# Reading side-chain substitutions in a minibinder against a GspE N-terminal domain protein

The starting design is a 79-residue, three-helix minibinder aimed at a type II secretion system protein GspE N-terminal domain-containing protein from a Candidatus Melainabacteria bacterium. Every structure and outcome here comes from computer prediction, with nothing measured in the lab.

Target: MTEIDDNDTSDSVRLAELLTEAGYISQKDIDEAMQIGKETGMRVGRVLIVSGWLSENQLVAAVKAQTLVNNGKISRGAAVRALKIADEKELSFDSALQKMTATRLQALVKVDTRS

Starting design: SEEEETEEERLQRERRRARILAIAELLKRAREENGLSEEEAEELLRRFQDLVESDGADPEARVSVFEEILREFLERRRQ

In silico complex, binder last:
């Protein structure tokens, strides 16, 4: 059962955490982006794109990953690995997940079996 | 190595911050002076992002590019 909005029992993860763990942006730069977002009222994702810190593909991938983790569809570790693969191989997030078939399968089974 | 924080890196960070703040101010003024809606602001930003990602204009010219797109958008929208 997928609950995009009901993942308070799963590992809620912030976009900033996924971005830094995947190596898309440094902690120093993401902290600055977050500060600018507070000062301007812009969401941090918009700051990251406008600044050039992230590409649109990187942001889209991270948002997809965040949603899947927070909805319990994949583990946080699987999300970070897929993000790293997507960036390293210049793939979409979906393609990176497919390359992790065994890992994605393990994460999916883990969610289904409530490991 | 990659952990060095040179003065060049600091200057580029400061320039990037200034550009972001300038764009945010332009959006704020567009909302206040020209009635730009939240939905219109998001569409404008999406078009800006698409342009800068595809064509890679000089980073220091990004504010001027944004101003030009905004002006065109407001003219079309306000008519």
């Amino acid at each position: 059962m997928t609950e995009i909005d009901d993942n308070d029992t799963s590992d809620s993860v912030r976009l900033a955490e996924l971005l830094t763990e995947a190596g898309y942006i440094s902690q120093k730069d993401i902290d600055e982006a977050m500060q600018i977002g507070k000062e301007t009222g812009m969401r941090v994702g918009r700051v990251l794109i406008v600044s050039g810190w992230l590409s649109e593909n990187q942001l889209v991938a991270a948002v997809k990953a965040q949603t899947l983790v927070n909805n319990g569809k994949i583990s946080r570790g699987a999300a970070v690995r897929a993000l790293k693969i997507a960036d390293e191989k210049e793939l979409s997030f979906d393609s990176a997940l497919q390359k992790m078939t065994a890992t994605r399968l393990q994460a999916l089974v883990k969610v289904d079996t409530r490991s | 190595s990659e952990e060095e924080e040179t003065e060049e890196e600091r200057l580029q960070r400061e320039r990037r911050r200034a550009r972001i703040l300038a764009i945010a101010e332009l959006l704020k003024r567009a909302r206040e002076e020209n009635g730009l809606s939240e939905e219109e602001a998001e569409e404008l930003l999406r078009r800006f992002q698409d342009l800068v990602e595809s064509d890679g204009a000089d980073p220091e010219a990004r504010v001027s590019v944004f101003e030009e797109i905004l002006r065109e958008f407001l003219e079309r929208r306000r008519q």

Helix 1 of the binder lays I20 against target I36, V47 and S51, with R16 on target W53 and R17 paired with target E39. Helix 2 puts F48 on target V50 and L45 on target R46, while E42 forms salt bridges with target R43 and R46. From helix 3, R62 hydrogen bonds to the backbone of target S51.

Each trial is compared with the parent, meaning the best design so far. Substitutions are always in the binder, and target residues are labelled as such.

## Trial 1: L45W and F48N

Both positions are in helix 2, where L45 rests on target R46 and F48 on target V50. The pair is predicted to weaken binding severely. The binder no longer docks convincingly, so there are no new contacts to read. Tryptophan may be too bulky, or asparagine too polar for a valine neighbor; this trial cannot separate the two.

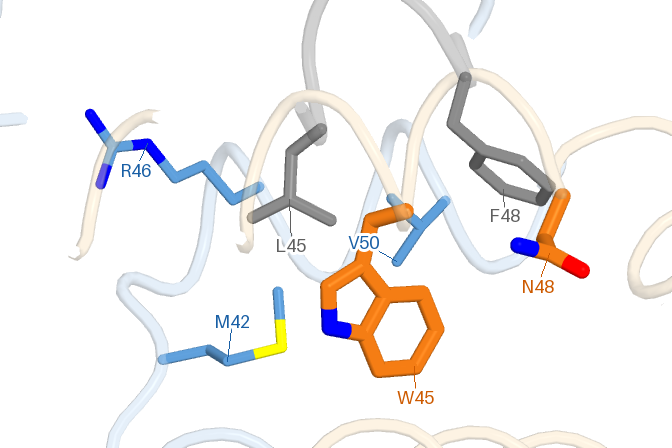
L45W and F48N near target M42, R46 and V50, with old side chains in gray, new ones in orange and target residues in blue. These views use one predicted model apiece and draw its polar contacts as dashes; the discussion ignores those that don't recur across predictions.

## Trial 2: A41Q

A41, in helix 2, has no consistent contact with the target. Glutamine here is predicted to improve binding, and this design becomes the parent. Q41 hydrogen bonds to target R46, and binder I20 picks up target V50. The longer side chain probably helps by bringing an acceptor within reach of the guanidinium group.

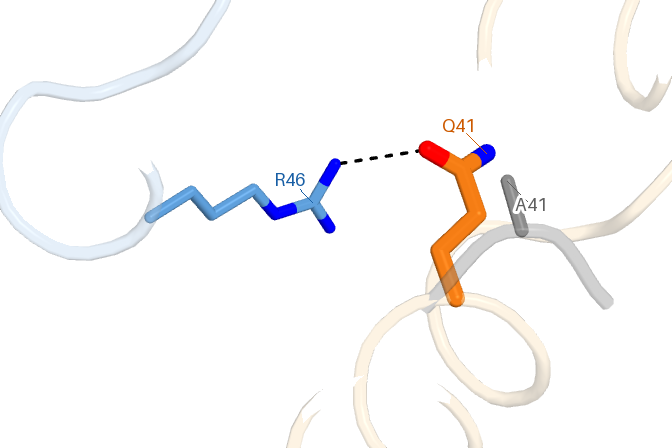
A41Q beside target R46.

## Trial 3: L45E

This substitution puts an acid in place of the leucine lying against target R46. The predicted effect is strongly negative, and no reliable pose emerges. Glutamate next to arginine sounds attractive, but this site probably needs nonpolar packing, and burying a carboxylate carries a steep desolvation cost.

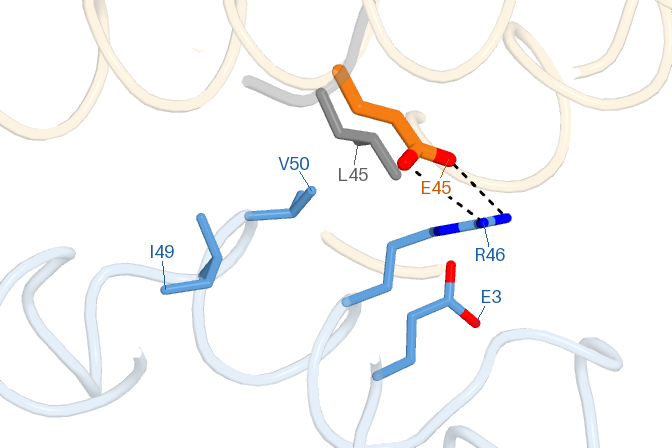
L45E with target E3, R46, I49 and V50.

## Trial 4: Q41E

The glutamine that hydrogen bonds to target R46 becomes its charged counterpart. Predicted binding is essentially unchanged, so the parent keeps Q41. E41 lies against target R46 and forms a salt bridge with it, but binder E38 loses its own bridge to that arginine. One ion pair seems simply to replace another.

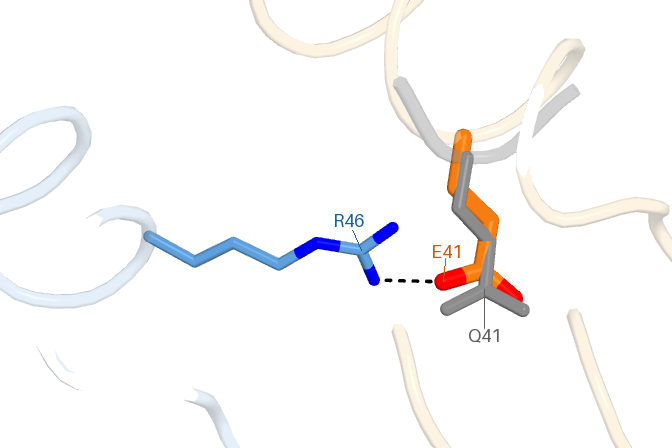
Q41E beside target R46.

## Trial 5: E25N

E25 sits in helix 1 without a regular target partner. Asparagine here is predicted to impair binding. N25 only grazes target T40, and although binder L27 reaches target M42, I20 loses target V50 and Q49 loses target E56. Asparagine's poor helix propensity could be responsible, but the contacts give no clear answer.

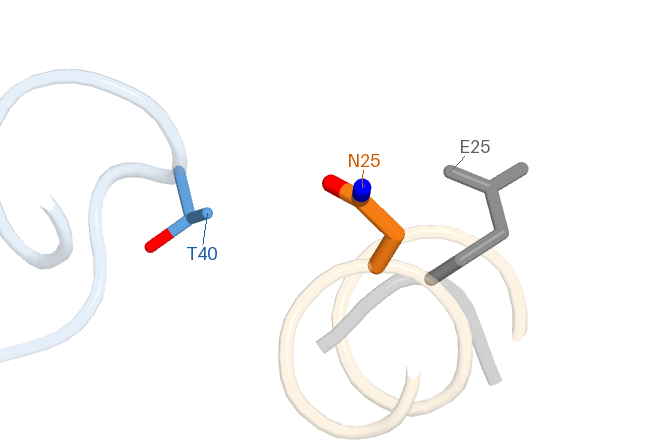
E25N near target T40.

## Trial 6: R16H and R29A

In helix 1, R16 lies against target W53, while R29 has no lasting contact. Together, the substitutions are predicted to weaken binding. H16 touches target S51 and W53 and hydrogen bonds to the backbone of that serine; A29 remains out of contact. Elsewhere, helix 2 gains contacts, while binder R13 loses target E32 and I20 loses target V50. Arginine may suit the tryptophan ring better, though either substitution could be responsible.

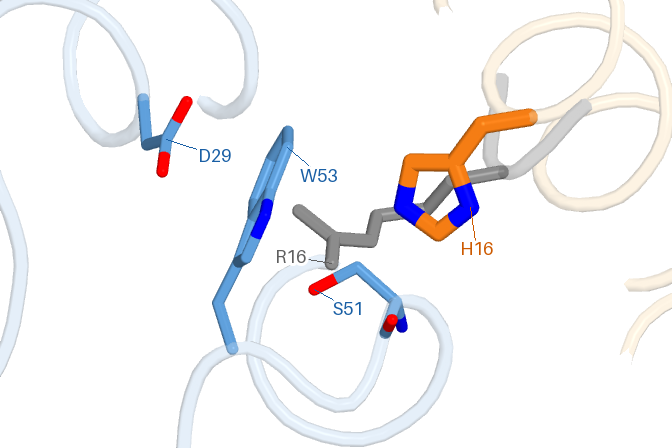
R16H with target D29, S51 and W53.

## Trial 7: E42Y

In the parent, E42 of helix 2 forms a salt bridge with target R46. With tyrosine, the predicted effect is negative. Y42 hydrogen bonds to target E56 instead, which apparently does not make up for losing the ion pair.

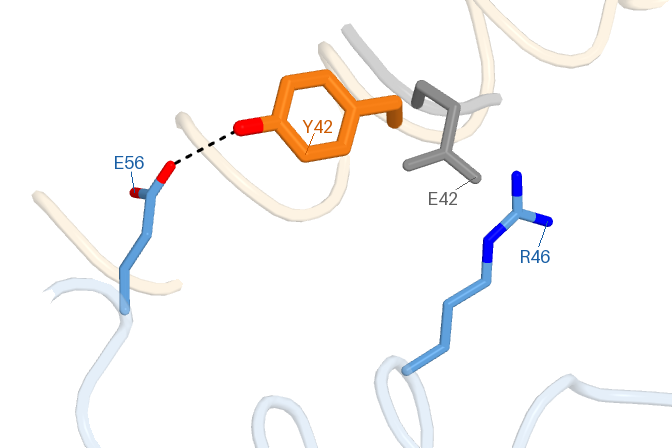
E42Y with target R46 and E56.

## Trial 8: E42D

The same glutamate, paired with target R46, is now shortened by one methylene. This is predicted to strengthen binding, and D42 joins Q41 in the new parent. The salt bridge survives, and binder E38 gains a backbone-mediated hydrogen bond with target R46, although I20 loses target V50. The shorter acid may hold the arginine in a better position for its other partners.

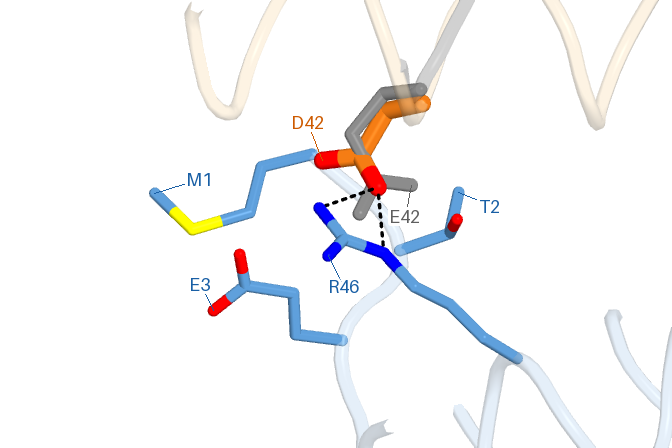
E42D with target M1, T2, E3 and R46.

## Trial 9: R17V and K28V

Both valines go into helix 1. R17 lies along target I36 and pairs with target E39, whereas binder K28 has no persistent contact. The predicted effect is large and negative. V17 merely brushes target E32 and I36, V28 skims target T40, and binder E53 comes off target S55 and E56. The lost salt bridge is one suspect; another is placing two β-branched residues in a helix.

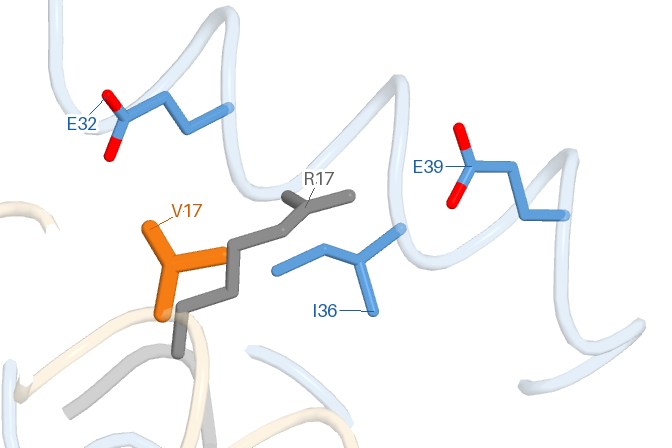
R17V with target E32, I36 and E39.

## Trial 10: R17V

Here only R17 changes, the residue that spans target I36 and E39. On its own, the substitution is predicted to impair binding, though less than the pair did. V17 sits against target E32 and I36 but cannot form the bridge to target E39. Arginine probably suits this site because it offers both an aliphatic stem and a charged tip.

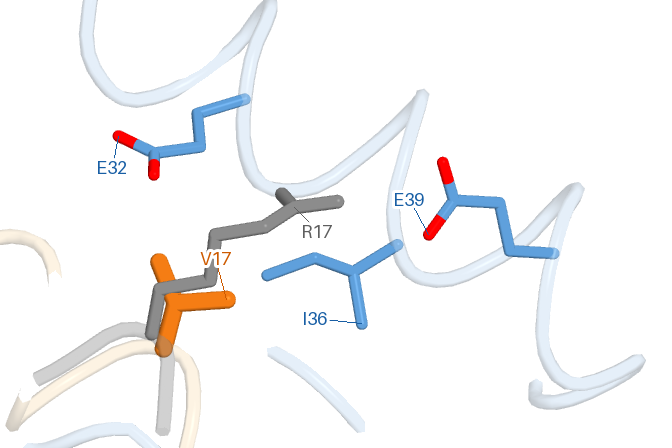
R17V with target E32, I36 and E39.

## Trial 11: R16H and I20V

These helix 1 residues share a patch: R16 touches target W53, and I20 touches target I36, S51 and W53. The combination is predicted to weaken binding. H16 contacts and hydrogen bonds to both target W53 and the backbone side of S51, while V20 trades target W53 for V50. Binder R62 moves its backbone hydrogen bond from target V50 to S51. The smaller side chains may fill the patch less well, but their effects are confounded.

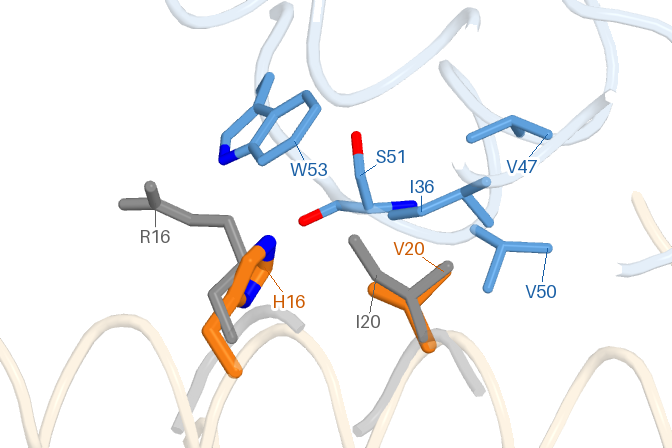
R16H and I20V with target I36, V47, V50, S51 and W53.

## Trial 12: E38R

E38, in helix 2, engages target R46 through a salt bridge and a backbone-mediated hydrogen bond. Reversing its charge is predicted to impair binding sharply. R38 ends up close to target R43, and binder Q41, Q49 and E53 all lose packing contacts. Swapping attraction for repulsion beside the target's arginines probably unsettles much of helix 2.

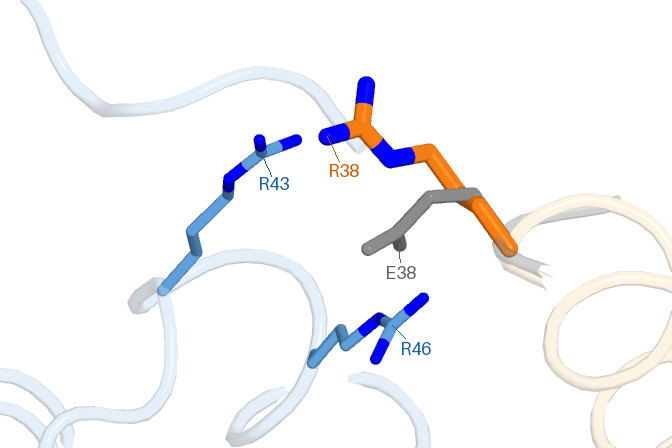
E38R with target R43 and R46, the old binder superimposed on the new pose.

## Trial 13: L45F

In the current parent, L45 nestles against target R46 and I49. Phenylalanine keeps the site hydrophobic while enlarging it, and the predicted effect is negative. F45 touches target M42, R46 and V50 but not I49. Binder I20 gains target V47 and V50, while E53 loses its hydrogen bond to the backbone of target E56. Shape seems to matter here as well as hydrophobicity.

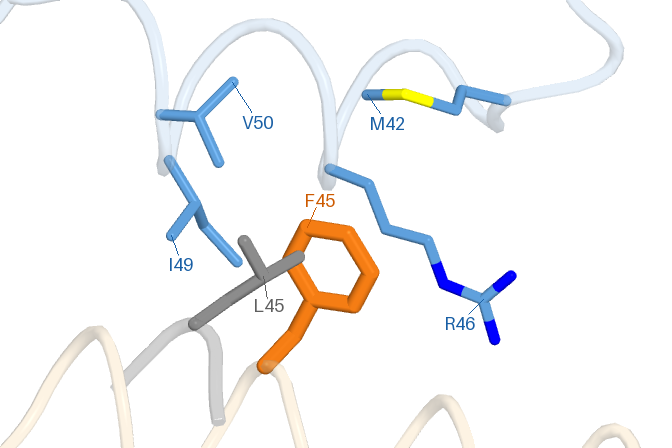
L45F with target M42, R46, I49 and V50.

## Trial 14: L45Y

Tyrosine now replaces the leucine that contacts target R46 and I49. It is predicted to weaken binding substantially. Y45 retains only target R46, and binder E38 and Q41 both lose their hydrogen bonds with that arginine. Contacts in helix 1 also rearrange. Taken with phenylalanine and glutamate, this suggests a snug, nonpolar site that tolerates rings poorly and polar groups even less.

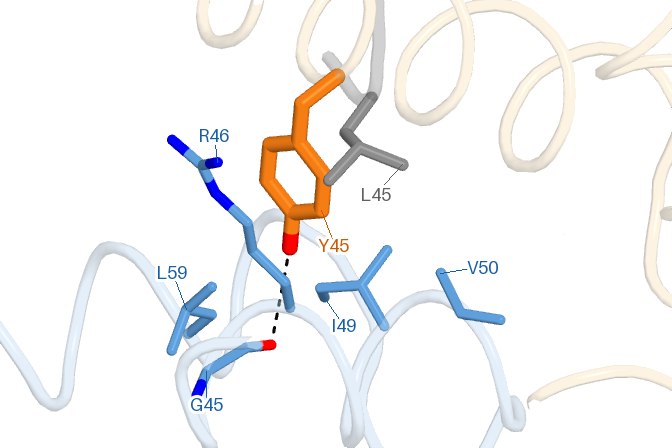
L45Y with target G45, R46, I49, V50 and L59.

## Trial 15: I20V and F48Y

I20 in helix 1 contacts target I36, S51 and W53, and F48 in helix 2 rests on target V50. These conservative substitutions together are predicted to impair binding. V20 again exchanges target W53 for V50. Y48 stays on target V50 and hydrogen bonds to its backbone, while binder R62 loses its bond there. The hydroxyl may be displacing that arginine, though the valine could equally account for the result.

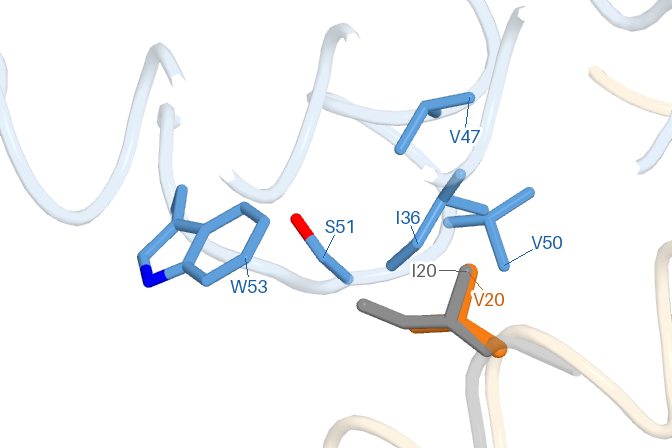
I20V with target I36, V47, V50, S51 and W53.

## Trial 16: E2Y and Q49L

Binder E2 is in the N-terminal loop with no stable target contact, and Q49 in helix 2 touches target I49 and E56. The predicted effect is positive, and both substitutions enter the parent. L49 keeps those neighbors and adds target L59, while binder R13 gains a salt bridge with target E32. Y2 still has no steady partner. Better hydrophobic packing by leucine is a plausible explanation, but neither substitution is tested alone.

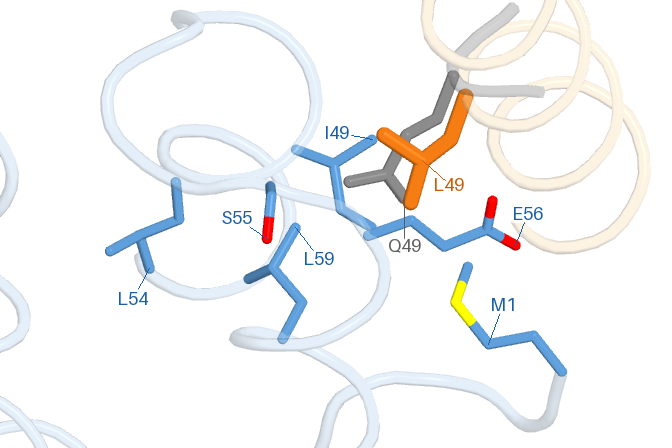
Q49L with target M1, I49, L54, S55, E56 and L59.

## Trial 17: R16H

This time the arginine on target W53 is the only residue changed. Histidine is predicted to weaken binding by a wide margin. H16 touches target S51 and W53, but binder L49 loses target L59 and R62 loses its bond to the backbone of target I49. Every design with H16 has done worse than its parent despite the added serine contact. Arginine's reach and its capacity for cation–π interaction with tryptophan may be what is missing.

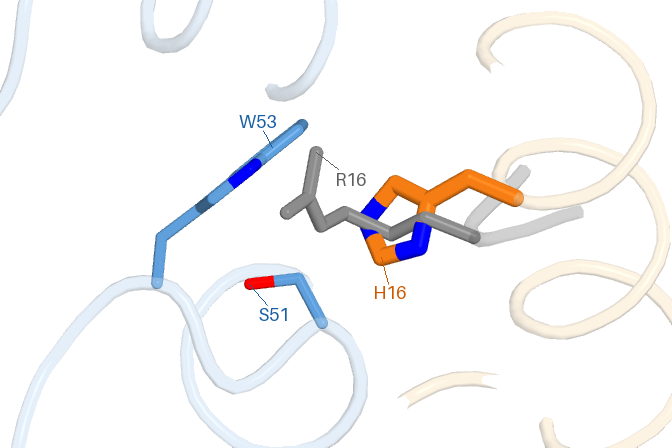
R16H with target S51 and W53.

## Trial 18: K28V

Binder K28, in helix 1, has no settled contact with the target. With valine alone at this position, the predicted effect is negative. V28 makes only glancing contact with target T40, while binder R13 loses its bridge to target E32 and L49 loses target L59. The local contacts do not explain this; valine may be a poorer fit for the helix.

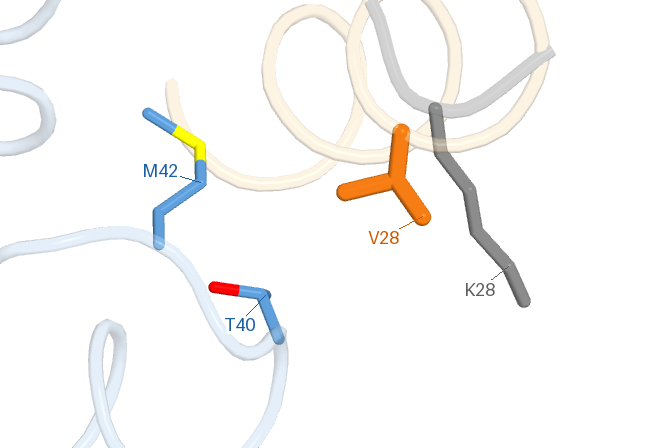
K28V near target T40 and M42.

## Trial 19: R62Y

R62 reaches from helix 3 to hydrogen bond with the backbone of target I49 and V50. Tyrosine is predicted to impair binding severely. Y62 finds no steady partner and the pose shifts, with binder I20 losing target W53, L45 losing target I49 and F48 losing target V50. The arginine probably anchors the pose by donating to exposed carbonyls near the end of a target helix.

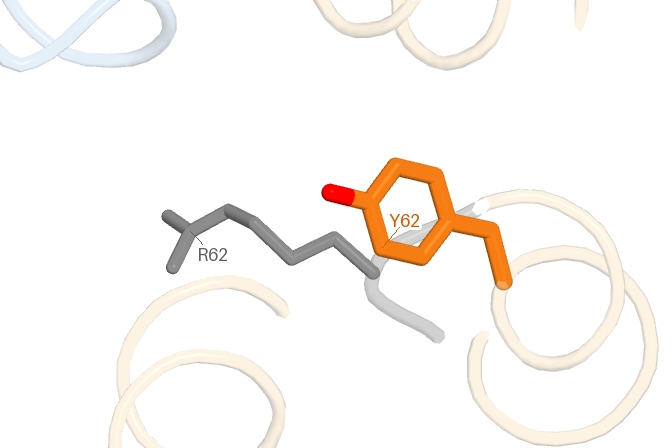
R62Y, with the old binder superimposed on the new pose and no target residue close enough to be drawn.

## The best design and what the target wants

The best design comes from trial 16 and carries E2Y, A41Q, E42D and Q49L. It is predicted to bind much more strongly than the starting design, and its modelled interface is confident.

Final design: SYEEETEEERLQRERRRARILAIAELLKRAREENGLSEEEQDELLRRFLDLVESDGADPEARVSVFEEILREFLERRRQ

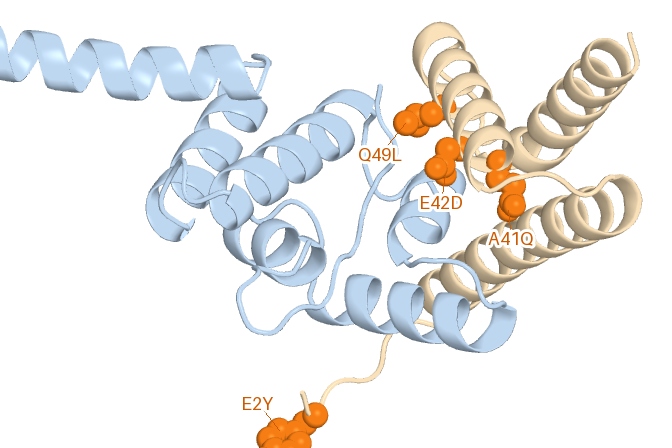
The whole final complex, with the target in pale blue, the binder in pale orange and side chains that differ from the start as orange spheres.

The predictions favor a closely fitted hydrophobic center. Leucine at binder position 45, against target R46 and I49, outperforms both aromatic and acidic replacements. Binder I20 and F48 cover target I36, V50, S51 and W53, and L49 extends the packing to target L59. Those three positions are only ever changed alongside another, so the evidence for each is less direct.

Around target R46, the predictions favor acids and hydrogen-bond acceptors: glutamate at binder position 38, glutamine or glutamate at 41, and aspartate at 42. They also favor keeping the binder's R16 on target W53, R17 across target I36 and E39, and R62 on the backbone of target I49 and V50.

The computed results argue against positive charge at binder position 38, bulk or polarity at 45, and replacing those arginines with the neutral side chains tried here. Even positions without steady contacts deserve care, since E25N and K28V are both predicted to weaken binding. A new contact is most promising when it leaves the existing polar anchors in place.